An isoleucine ends the chain of IMCC3088_1564, a UPF0250 protein from Pseudomonadota, placing a branched hydrophobic side chain right at the C-terminus. It belongs to the site a nanobody addresses here, which spans the target's beta strands and a neighboring helix. All structures and all changes in binding described below are computational predictions, and none has been checked by experiment.

Target sequence: MSQPEPPKIEFPCDYPVKILGRQCDHFETTIFEIVETHAPGFDRAQISRKVSREGTFCSLTITITATGEPQLAAMHQALMDSGLVNMVI

Starting nanobody: QVQLVESGGGLVQAGGSLRLSCAASGRTSSIIAMGWFRQAQGKEREFVATIRRILGATYYTNSVKGRFTISRDDATNTVYLQMNSLKPEDTAIYYCAALDRRDINKGFFGDEFSYWGQGTQVTVSS

Modelled complex:
Amino acid sequence: MSQPEPPKIEFPCDYPVKILGRQCDHFETTIFEIVETHAPGFDRAQISRKVSREGTFCSLTITITATGEPQLAAMHQALMDSGLVNMVI
Amino acid sequence: QVQLVESGGGLVQAGGSLRLSCAASGRTSSIIAMGWFRQAQGKEREFVATIRRILGATYYTNSVKGRFTISRDDATNTVYLQMNSLKPEDTAIYYCAALDRRDINKGFFGDEFSYWGQGTQVTVSS
């Protein structure tokens, strides 16, 4: 048996990002602005939106063209810095 | 497909520590996150911690922040949960879970995790 090796991600690629936060009037607009800044031209027709059972939280799944870890790191930091995001998967 | 095997559970006194391990094997190339959930007797399964494959970002449920640490060894496809300052309310079956990128839209959070281990019992006595 060969040694286990970590899987590698080749860039550029289509990469789904799930963004969770508290539902509020400007949650989606703010998230879309941040994602457009870091991944211009993402396909808005492919966005998946879900709401928690209690309606308190929202998730957005957005598929972007990921160009590398620096882009993903900058986008992740901007999402967390917004104050609206609890988790990015 | 993907198999998850947990280990490290057991009986420990309050204030003690345990380290859980979860080894992933099989076709893991599409796994984008792994994490731990727990289920106490008579309660619904609840989120404990996750670690994202890209960037290694970690997230915790509030009741374990500062006490539990999730980490990953990419060379071995193994995720760990270091549990410190254990309390009786941490008593539960702990499940390892893995998220396949193709399943990310199957639910809000938790329900989209594609693969699950059999669970390992953690019992914290007073």
């Amino acid at each position: 048996m060969s040694q286990p090796e970590p899987p590698k991600i080749e860039f550029p690629c289509d990469y789904p990002v799930k963004i969770l936060g508290r539902q509020c009037d400007h949650f989606e607009t703010t998230i879309f602005e941040i994602v457009e800044t870091h991944a211009p031209g993402f396909d808005r027709a492919q966005i998946s939106r879900k709401v928690s059972r209690e309606g308190t939280f929202c998730s957005l799944t957005i598929t972007i063209t990921a160009t590398g870890e620096p882009q993903l790191a900058a986008m992740h930091q901007a999402l967390m810095d917004s104050g609206l995001v609890n988790m990015v998967i | 497909q993907v198999q998850l095997v947990e280990s490290g559970g057991g009986l420990v006194q309050a204030g003690g520590s345990l380290r859980l391990s979860c080894a992933a094997s099989g076709r893991t190339s599409s796994i984008i996150a792994m994490g731990w959930f727990r289920q106490a007797q008579g309660k619904e399964r609840e989120f404990v911690a996750t670690i994202r494959r890209i960037l290694g970002a970690t997230y915790y449920t509030n009741s374990v922040k500062g006490r539990f640490t999730i980490s990953r060894d990419d060379a071995t496809n193994t995720v760990y949960l270091q549990m410190n300052s254990l309390k009786p309310e941490d008593t539960a079956i702990y499940y390892c879970a893995a998220l396949d990128r193709r399943d990310i839209n199957k639910g809000f959070f938790g329900d989209e995790f594609s693969y699950w281990g059999q669970g390992t019992q953690v019992t914290v006595s007073s």

In the starting model, the nanobody's CDR2 loop lies against the target's helix and final strand, while CDR3 stretches across the strands. Each variant makes one substitution in the baseline, meaning the best design so far, and is compared with it. Residues are numbered sequentially along each chain, without an antibody numbering scheme.

## Variant 1: F109L

F109L, in CDR3, is computed to be unfavorable. The phenylalanine ring rests on a hydrophobic patch formed by the target's L20, M87 and I89, whereas leucine reaches only M87. Binder A57 also loses touch with target H76. Leucine is hydrophobic too, so the likely shortfall is size and shape: it cannot cover what the broad ring covers.

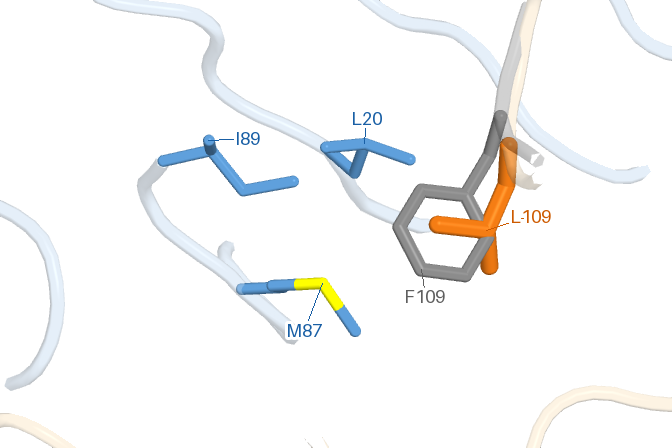
F109L beside target L20, M87 and I89, with the old side chain in gray, the new one in orange and target residues in blue. These views use one predicted model apiece and draw its polar contacts as dashes; some don't hold up in repeat predictions, and the text doesn't count them.

## Variant 2: E112M

The CDR3 substitution E112M is computed to be unfavorable. Glutamate forms a salt bridge with target K18, while methionine can only lie against that lysine. Elsewhere, binder R52 gains a hydrogen bond to the backbone of target V88, and binder I104 parts from target T61. Leaving the lysine without its charged partner is probably the main cost.

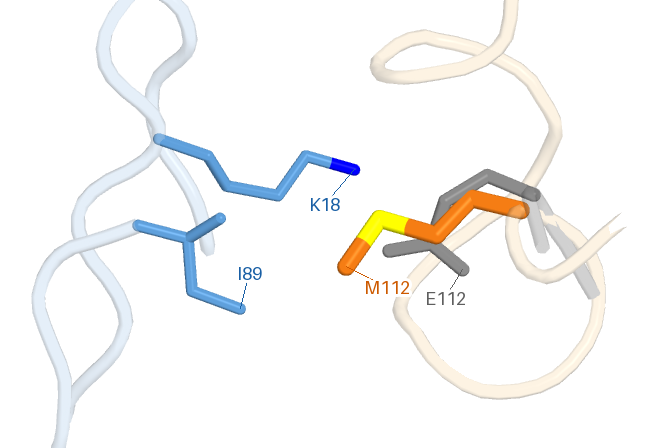
E112M with target K18 and I89.

## Variant 3: L55K

In CDR2, L55K gives an unfavorable prediction. Leucine sits against L72, A73 and H76 of the target helix. Lysine retains A73 and H76 and adds a hydrogen bond to target Q77, but gives up L72, and binder Y59 no longer packs against target V88. A new polar contact apparently does not repay putting a charge on this largely nonpolar surface.

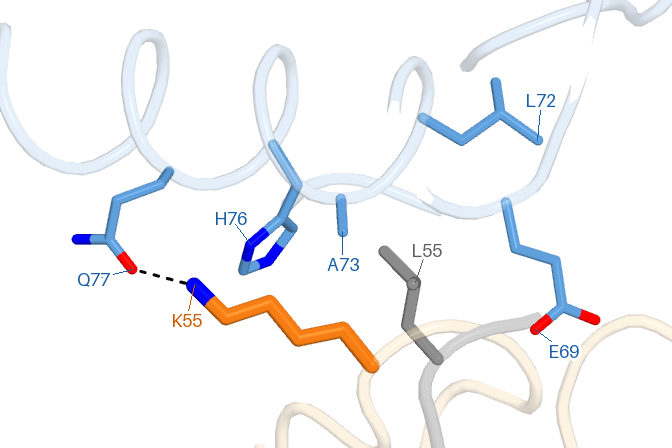
L55K among target E69, L72, A73, H76 and Q77.

## Variant 4: Y59V

Y59V shortens a CDR2 side chain and is computed to be unfavorable. Tyrosine lies along target N86, M87 and V88, hydrogen bonding to H76 and to the V88 backbone. Valine touches M87 alone. Binder R52 finds new hydrogen bonds to the backbone of target P16 and I89, but these seem insufficient to make up for the lost coverage.

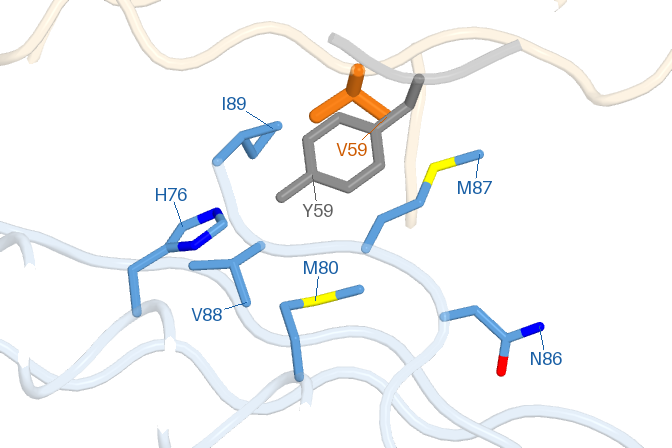
Y59V with target H76, M80 and the stretch from N86 to I89.

## Variant 5: R52Y

With R52Y, also in CDR2, the computed effect is unfavorable. Arginine leans on target V88 and I89; tyrosine keeps I89 and hydrogen bonds to target Y15. Meanwhile the binder's R53, L55 and A57 lose their respective contacts with target I9, L72 and H76. This suggests that fitting a rigid ring here disturbs the rest of the loop.

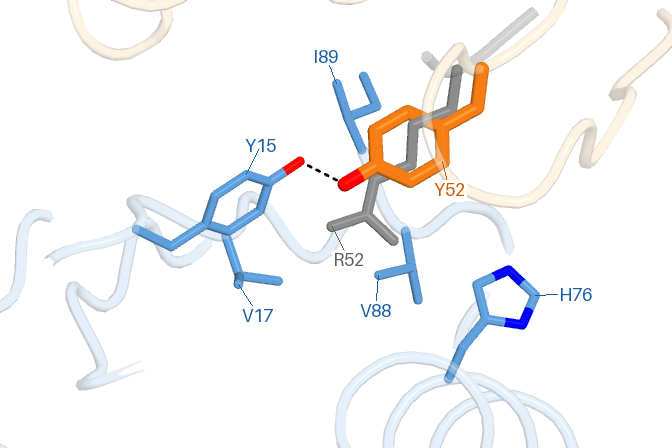
R52Y near target Y15, V17, H76, V88 and I89.

## Variant 6: G107W

G107W, in CDR3, is computed to be strongly unfavorable. The glycine makes a backbone hydrogen bond to target K18. With tryptophan, the nanobody cannot be placed reliably on the target, so there are no new contacts to interpret. One plausible explanation is that the loop has no room for so large a side chain.

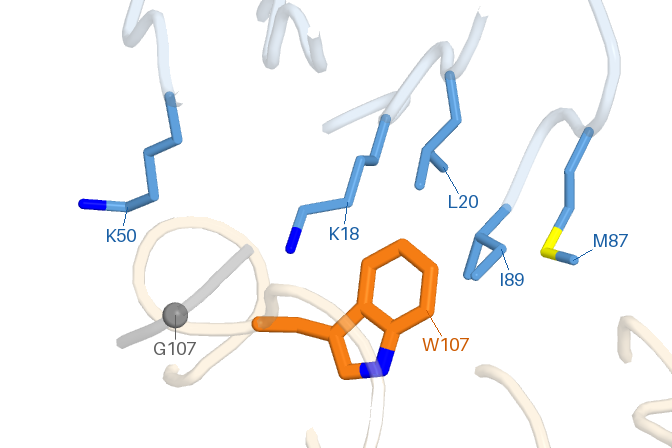
G107W laid onto the baseline's pose, with target K18, L20, K50, M87 and I89.

## Variant 7: G107R

At the same position, G107R is computed to be unfavorable. The backbone hydrogen bond to target K18 survives, but the arginine side chain adds no contact. Binder L55 and I104 lose target H76 and T61, respectively, although binder Y59 gains target M80. Both replacements fit the idea that the loop needs glycine's small size or backbone freedom, with flexible arginine easier to accommodate than tryptophan.

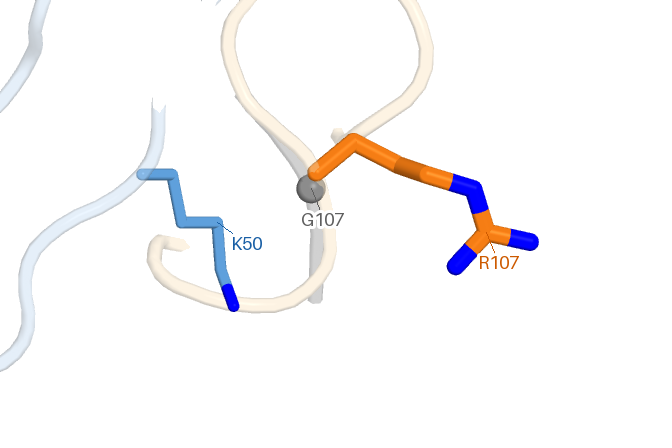
G107R next to target K50.

## Variant 8: S29Y

The CDR1 substitution S29Y is computed to be roughly neutral. Serine and tyrosine both touch target P7, and binder N77 picks up a contact with target P6. Aromatic rings often stack well on proline, but this part of the target, near its N-terminus, seems to offer little reward for one. The baseline keeps serine.

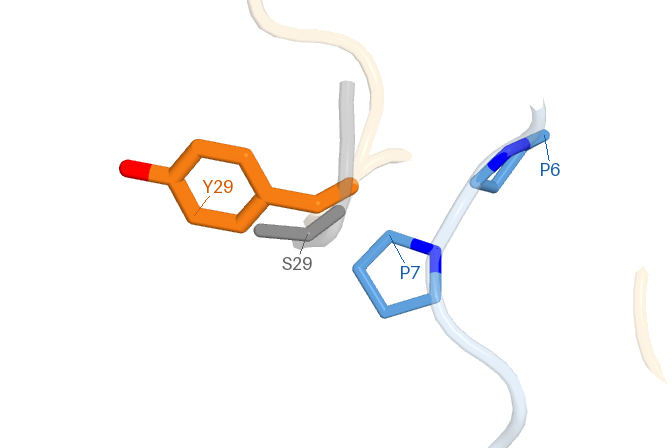
S29Y alongside target P6 and P7.

## Variant 9: Y59M

Y59M leaves predicted binding about where it was and is not carried forward. Methionine gives up tyrosine's hydrogen bonds to target H76 and V88 and settles against target M80 and M87. Binder R52 gains the same hydrogen bonds seen with Y59V, so those do not explain why methionine fares better than valine. Reach is the likelier reason: a long nonpolar side chain may compensate through packing where a short one cannot.

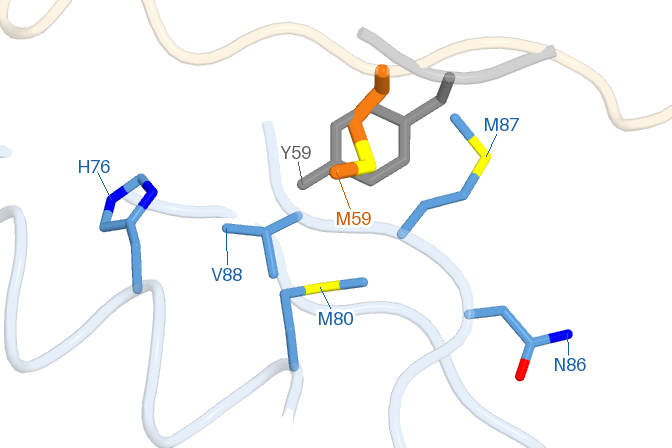
Y59M with target H76, M80, N86, M87 and V88.

## Variant 10: I54L

For I54L, in CDR2, the computed effect is essentially neutral. Either isomer nestles against target I9, Y15 and L72, suggesting that this hydrophobic spot tolerates a change in branching. Binder R53 and A57 lose contact with target I9 and H76, respectively, at no evident cost. The starting design remains the baseline.

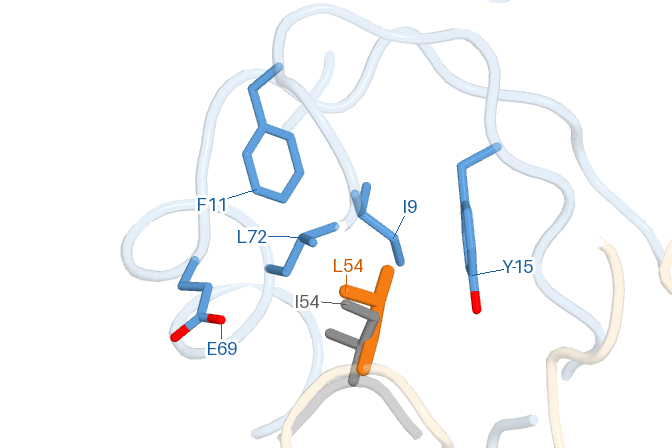
I54L among target I9, F11, Y15, E69 and L72.

## Variant 11: N105G

N105G, in CDR3, is computed to be favorable and joins the baseline. Asparagine hydrogen bonds to target S48 and T61 and, through its backbone, to K50. Glycine replaces all this with a backbone hydrogen bond to S48.

The effects spread. Binder E44 forms a salt bridge with the target's R53, binder T50 meets target M87, and binder L55 reaches target E69, while L55 and A57 both leave target H76. The local contacts alone do not explain the gain, but glycine may let the loop relax and the nanobody seat itself differently.

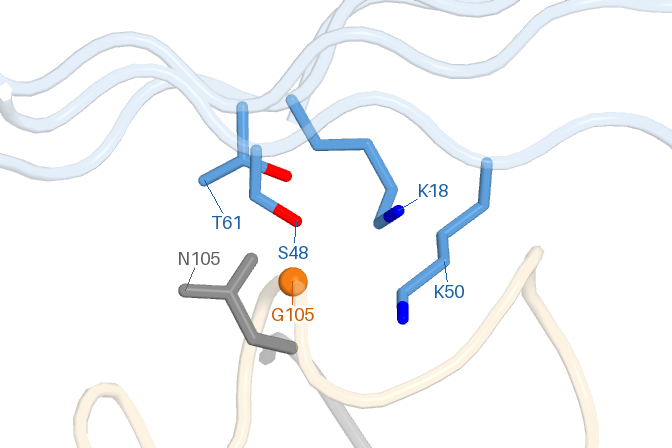
N105G with target K18, S48, K50 and T61.

## Variant 12: L55K with G105

On the new baseline, L55K is computed to be strongly unfavorable. Leucine now spans target E69, L72 and A73, of which lysine holds only A73, forming no salt bridge with the nearby glutamate. The bridge between binder E44 and target R53 disappears too. Lysine loses L72 in both backgrounds, which supports a preference for a hydrophobic side chain against this helix.

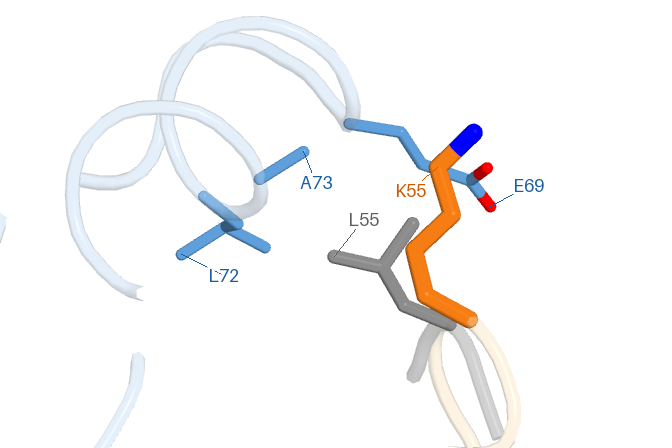
L55K beside target E69, L72 and A73.

## Variant 13: F109L with G105

Making F109L in this background gives a strongly unfavorable prediction. Leucine reaches target L20 and M87 this time but still misses I89, and neighboring binder F108 loses a backbone hydrogen bond to target S59. The ring may therefore both cover the hydrophobic patch and steady the adjacent backbone.

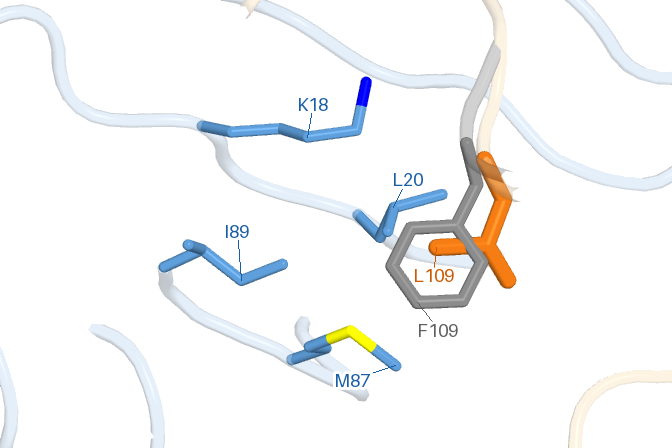
F109L with target K18, L20, M87 and I89.

## Variant 14: G105V

G105V is computed to be unfavorable by a wide margin. Valine packs against target S48 and T61 but lacks glycine's backbone hydrogen bond to S48. Although binder I104 gains a backbone hydrogen bond to target K18, the contacts that binder E44, T50 and L55 acquired with glycine vanish. Valine's branched side chain restricts the backbone, so the result supports the idea that flexibility matters more here than side-chain contact.

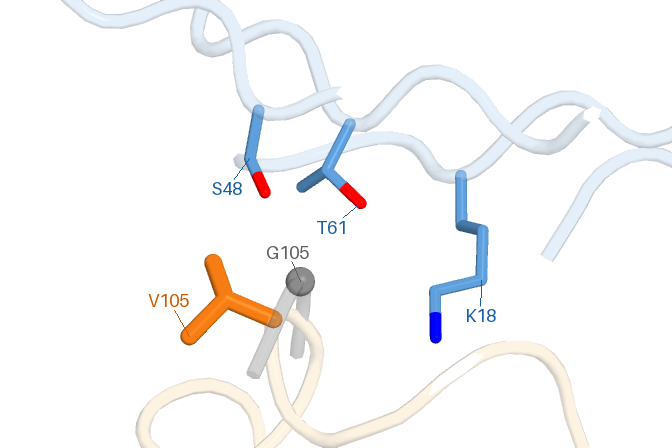
G105V near target K18, S48 and T61.

## Variant 15: R52S

Trimming a CDR2 side chain with R52S is computed to be favorable, and the baseline now carries R52S/N105G. Arginine lay against target V88 and I89, whereas serine has no lasting contact with the target. Around it, binder A33 reaches target I89, and binder L55 and A57 return to target H76, with L55 leaving E69. Taken with the tyrosine result, this suggests that bulk at position 52 keeps its neighbors from fitting closely.

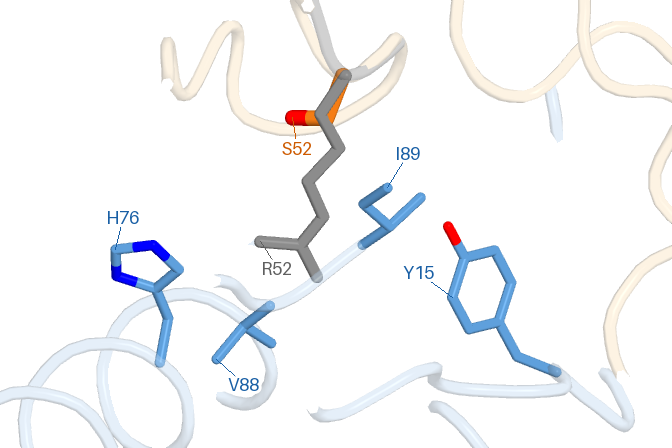
R52S with target Y15, H76, V88 and I89.

## Variant 16: I32H

I32H, in CDR1, is computed to be favorable and is added to the baseline. Isoleucine only grazes target Y15 and I89. Histidine packs against Y15, P16 and I89 and hydrogen bonds to the backbone of both P16 and I89. Binder S52 and Y59 also come into contact with target I89, while binder A33 lets go.

Histidine seems to suit this spot because it combines a flat packing surface with nitrogens that can bond to exposed backbone. Binder R52 reached the backbone of these same residues in the Y59 variants, but whether histidine needs that arginine gone is untested.

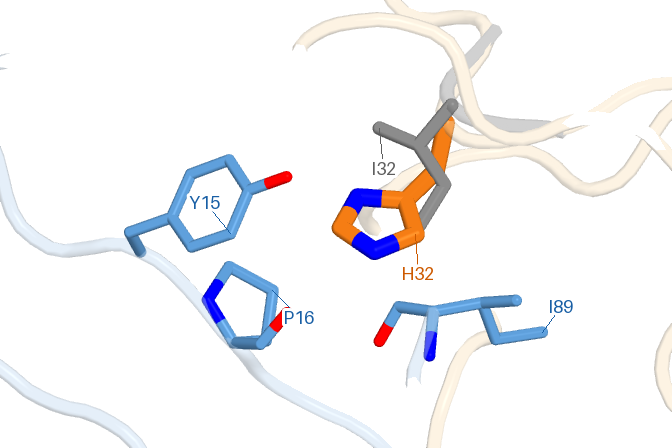
I32H beside target Y15, P16 and I89.

## Variant 17: F109L with H32, S52 and G105

Against the updated baseline, F109L is computed to be unfavorable. Leucine holds on to target M87 but loses L20 and I89, and binder F108 again gives up its backbone hydrogen bond to target S59. The changes in CDR1 and CDR2 apparently do not relieve the need for the larger side chain in CDR3.

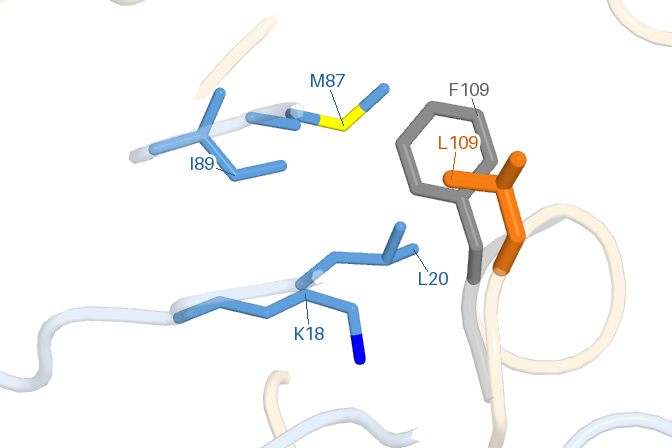
F109L among target K18, L20, M87 and I89.

## Variant 18: F109V

Going smaller with F109V is computed to be strongly unfavorable. Where phenylalanine covers target L20, M87 and I89, valine merely brushes K18 and L20, and the hydrogen bond from binder F108 to target S59 is lost as well. On this baseline the order is phenylalanine, leucine, then valine, as expected if coverage of the patch is what counts.

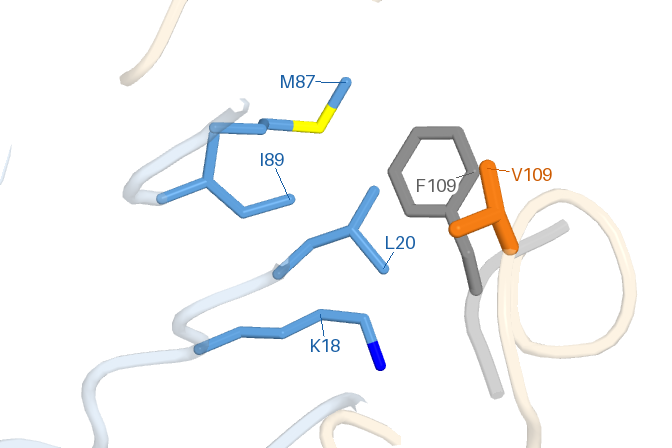
F109V with target K18, L20, M87 and I89.

## The resulting design

The best design overall is I32H/R52S/N105G, with a substitution in each CDR. Its binding is computed to be far more favorable than that of the starting nanobody, and its interface is modelled with confidence.

Final sequence: QVQLVESGGGLVQAGGSLRLSCAASGRTSSIHAMGWFRQAQGKEREFVATISRILGATYYTNSVKGRFTISRDDATNTVYLQMNSLKPEDTAIYYCAALDRRDIGKGFFGDEFSYWGQGTQVTVSS

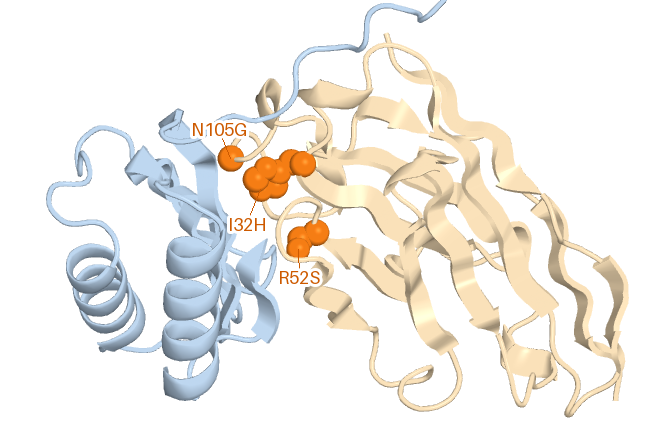
The whole final complex, with the target in pale blue, the binder in pale orange and the side chains changed by I32H/R52S/N105G as orange spheres.

## What this target wants from a binder

The predictions favor aromatic coverage of the target's strands. Binder F109 spans target L20, M87 and I89, while F108, which was never varied, lies across L20 and the stretches around K50 and F57. Binder position 59 appears to need reach toward the final strand and helix, with tyrosine and methionine performing similarly. Hydrophobic side chains suit the helix side: isoleucine or leucine at 54, and leucine at 55.

The favored polar contacts are specific: histidine at binder position 32 for the backbone of target P16 and I89, and glutamate at 112 for target K18. Elsewhere the models prefer small residues, with glycine at binder positions 105 and 107, where the backbone does the hydrogen bonding, and serine at 52.

The predictions argue against shrinking F109, cutting Y59 down to valine, putting lysine at 55, trading the charge at 112 for a nonpolar side chain, or placing bulk at 52, 105 or 107. At positions 52 and 105, they favor giving up a side chain's own contacts, probably because the surrounding interface then fits better.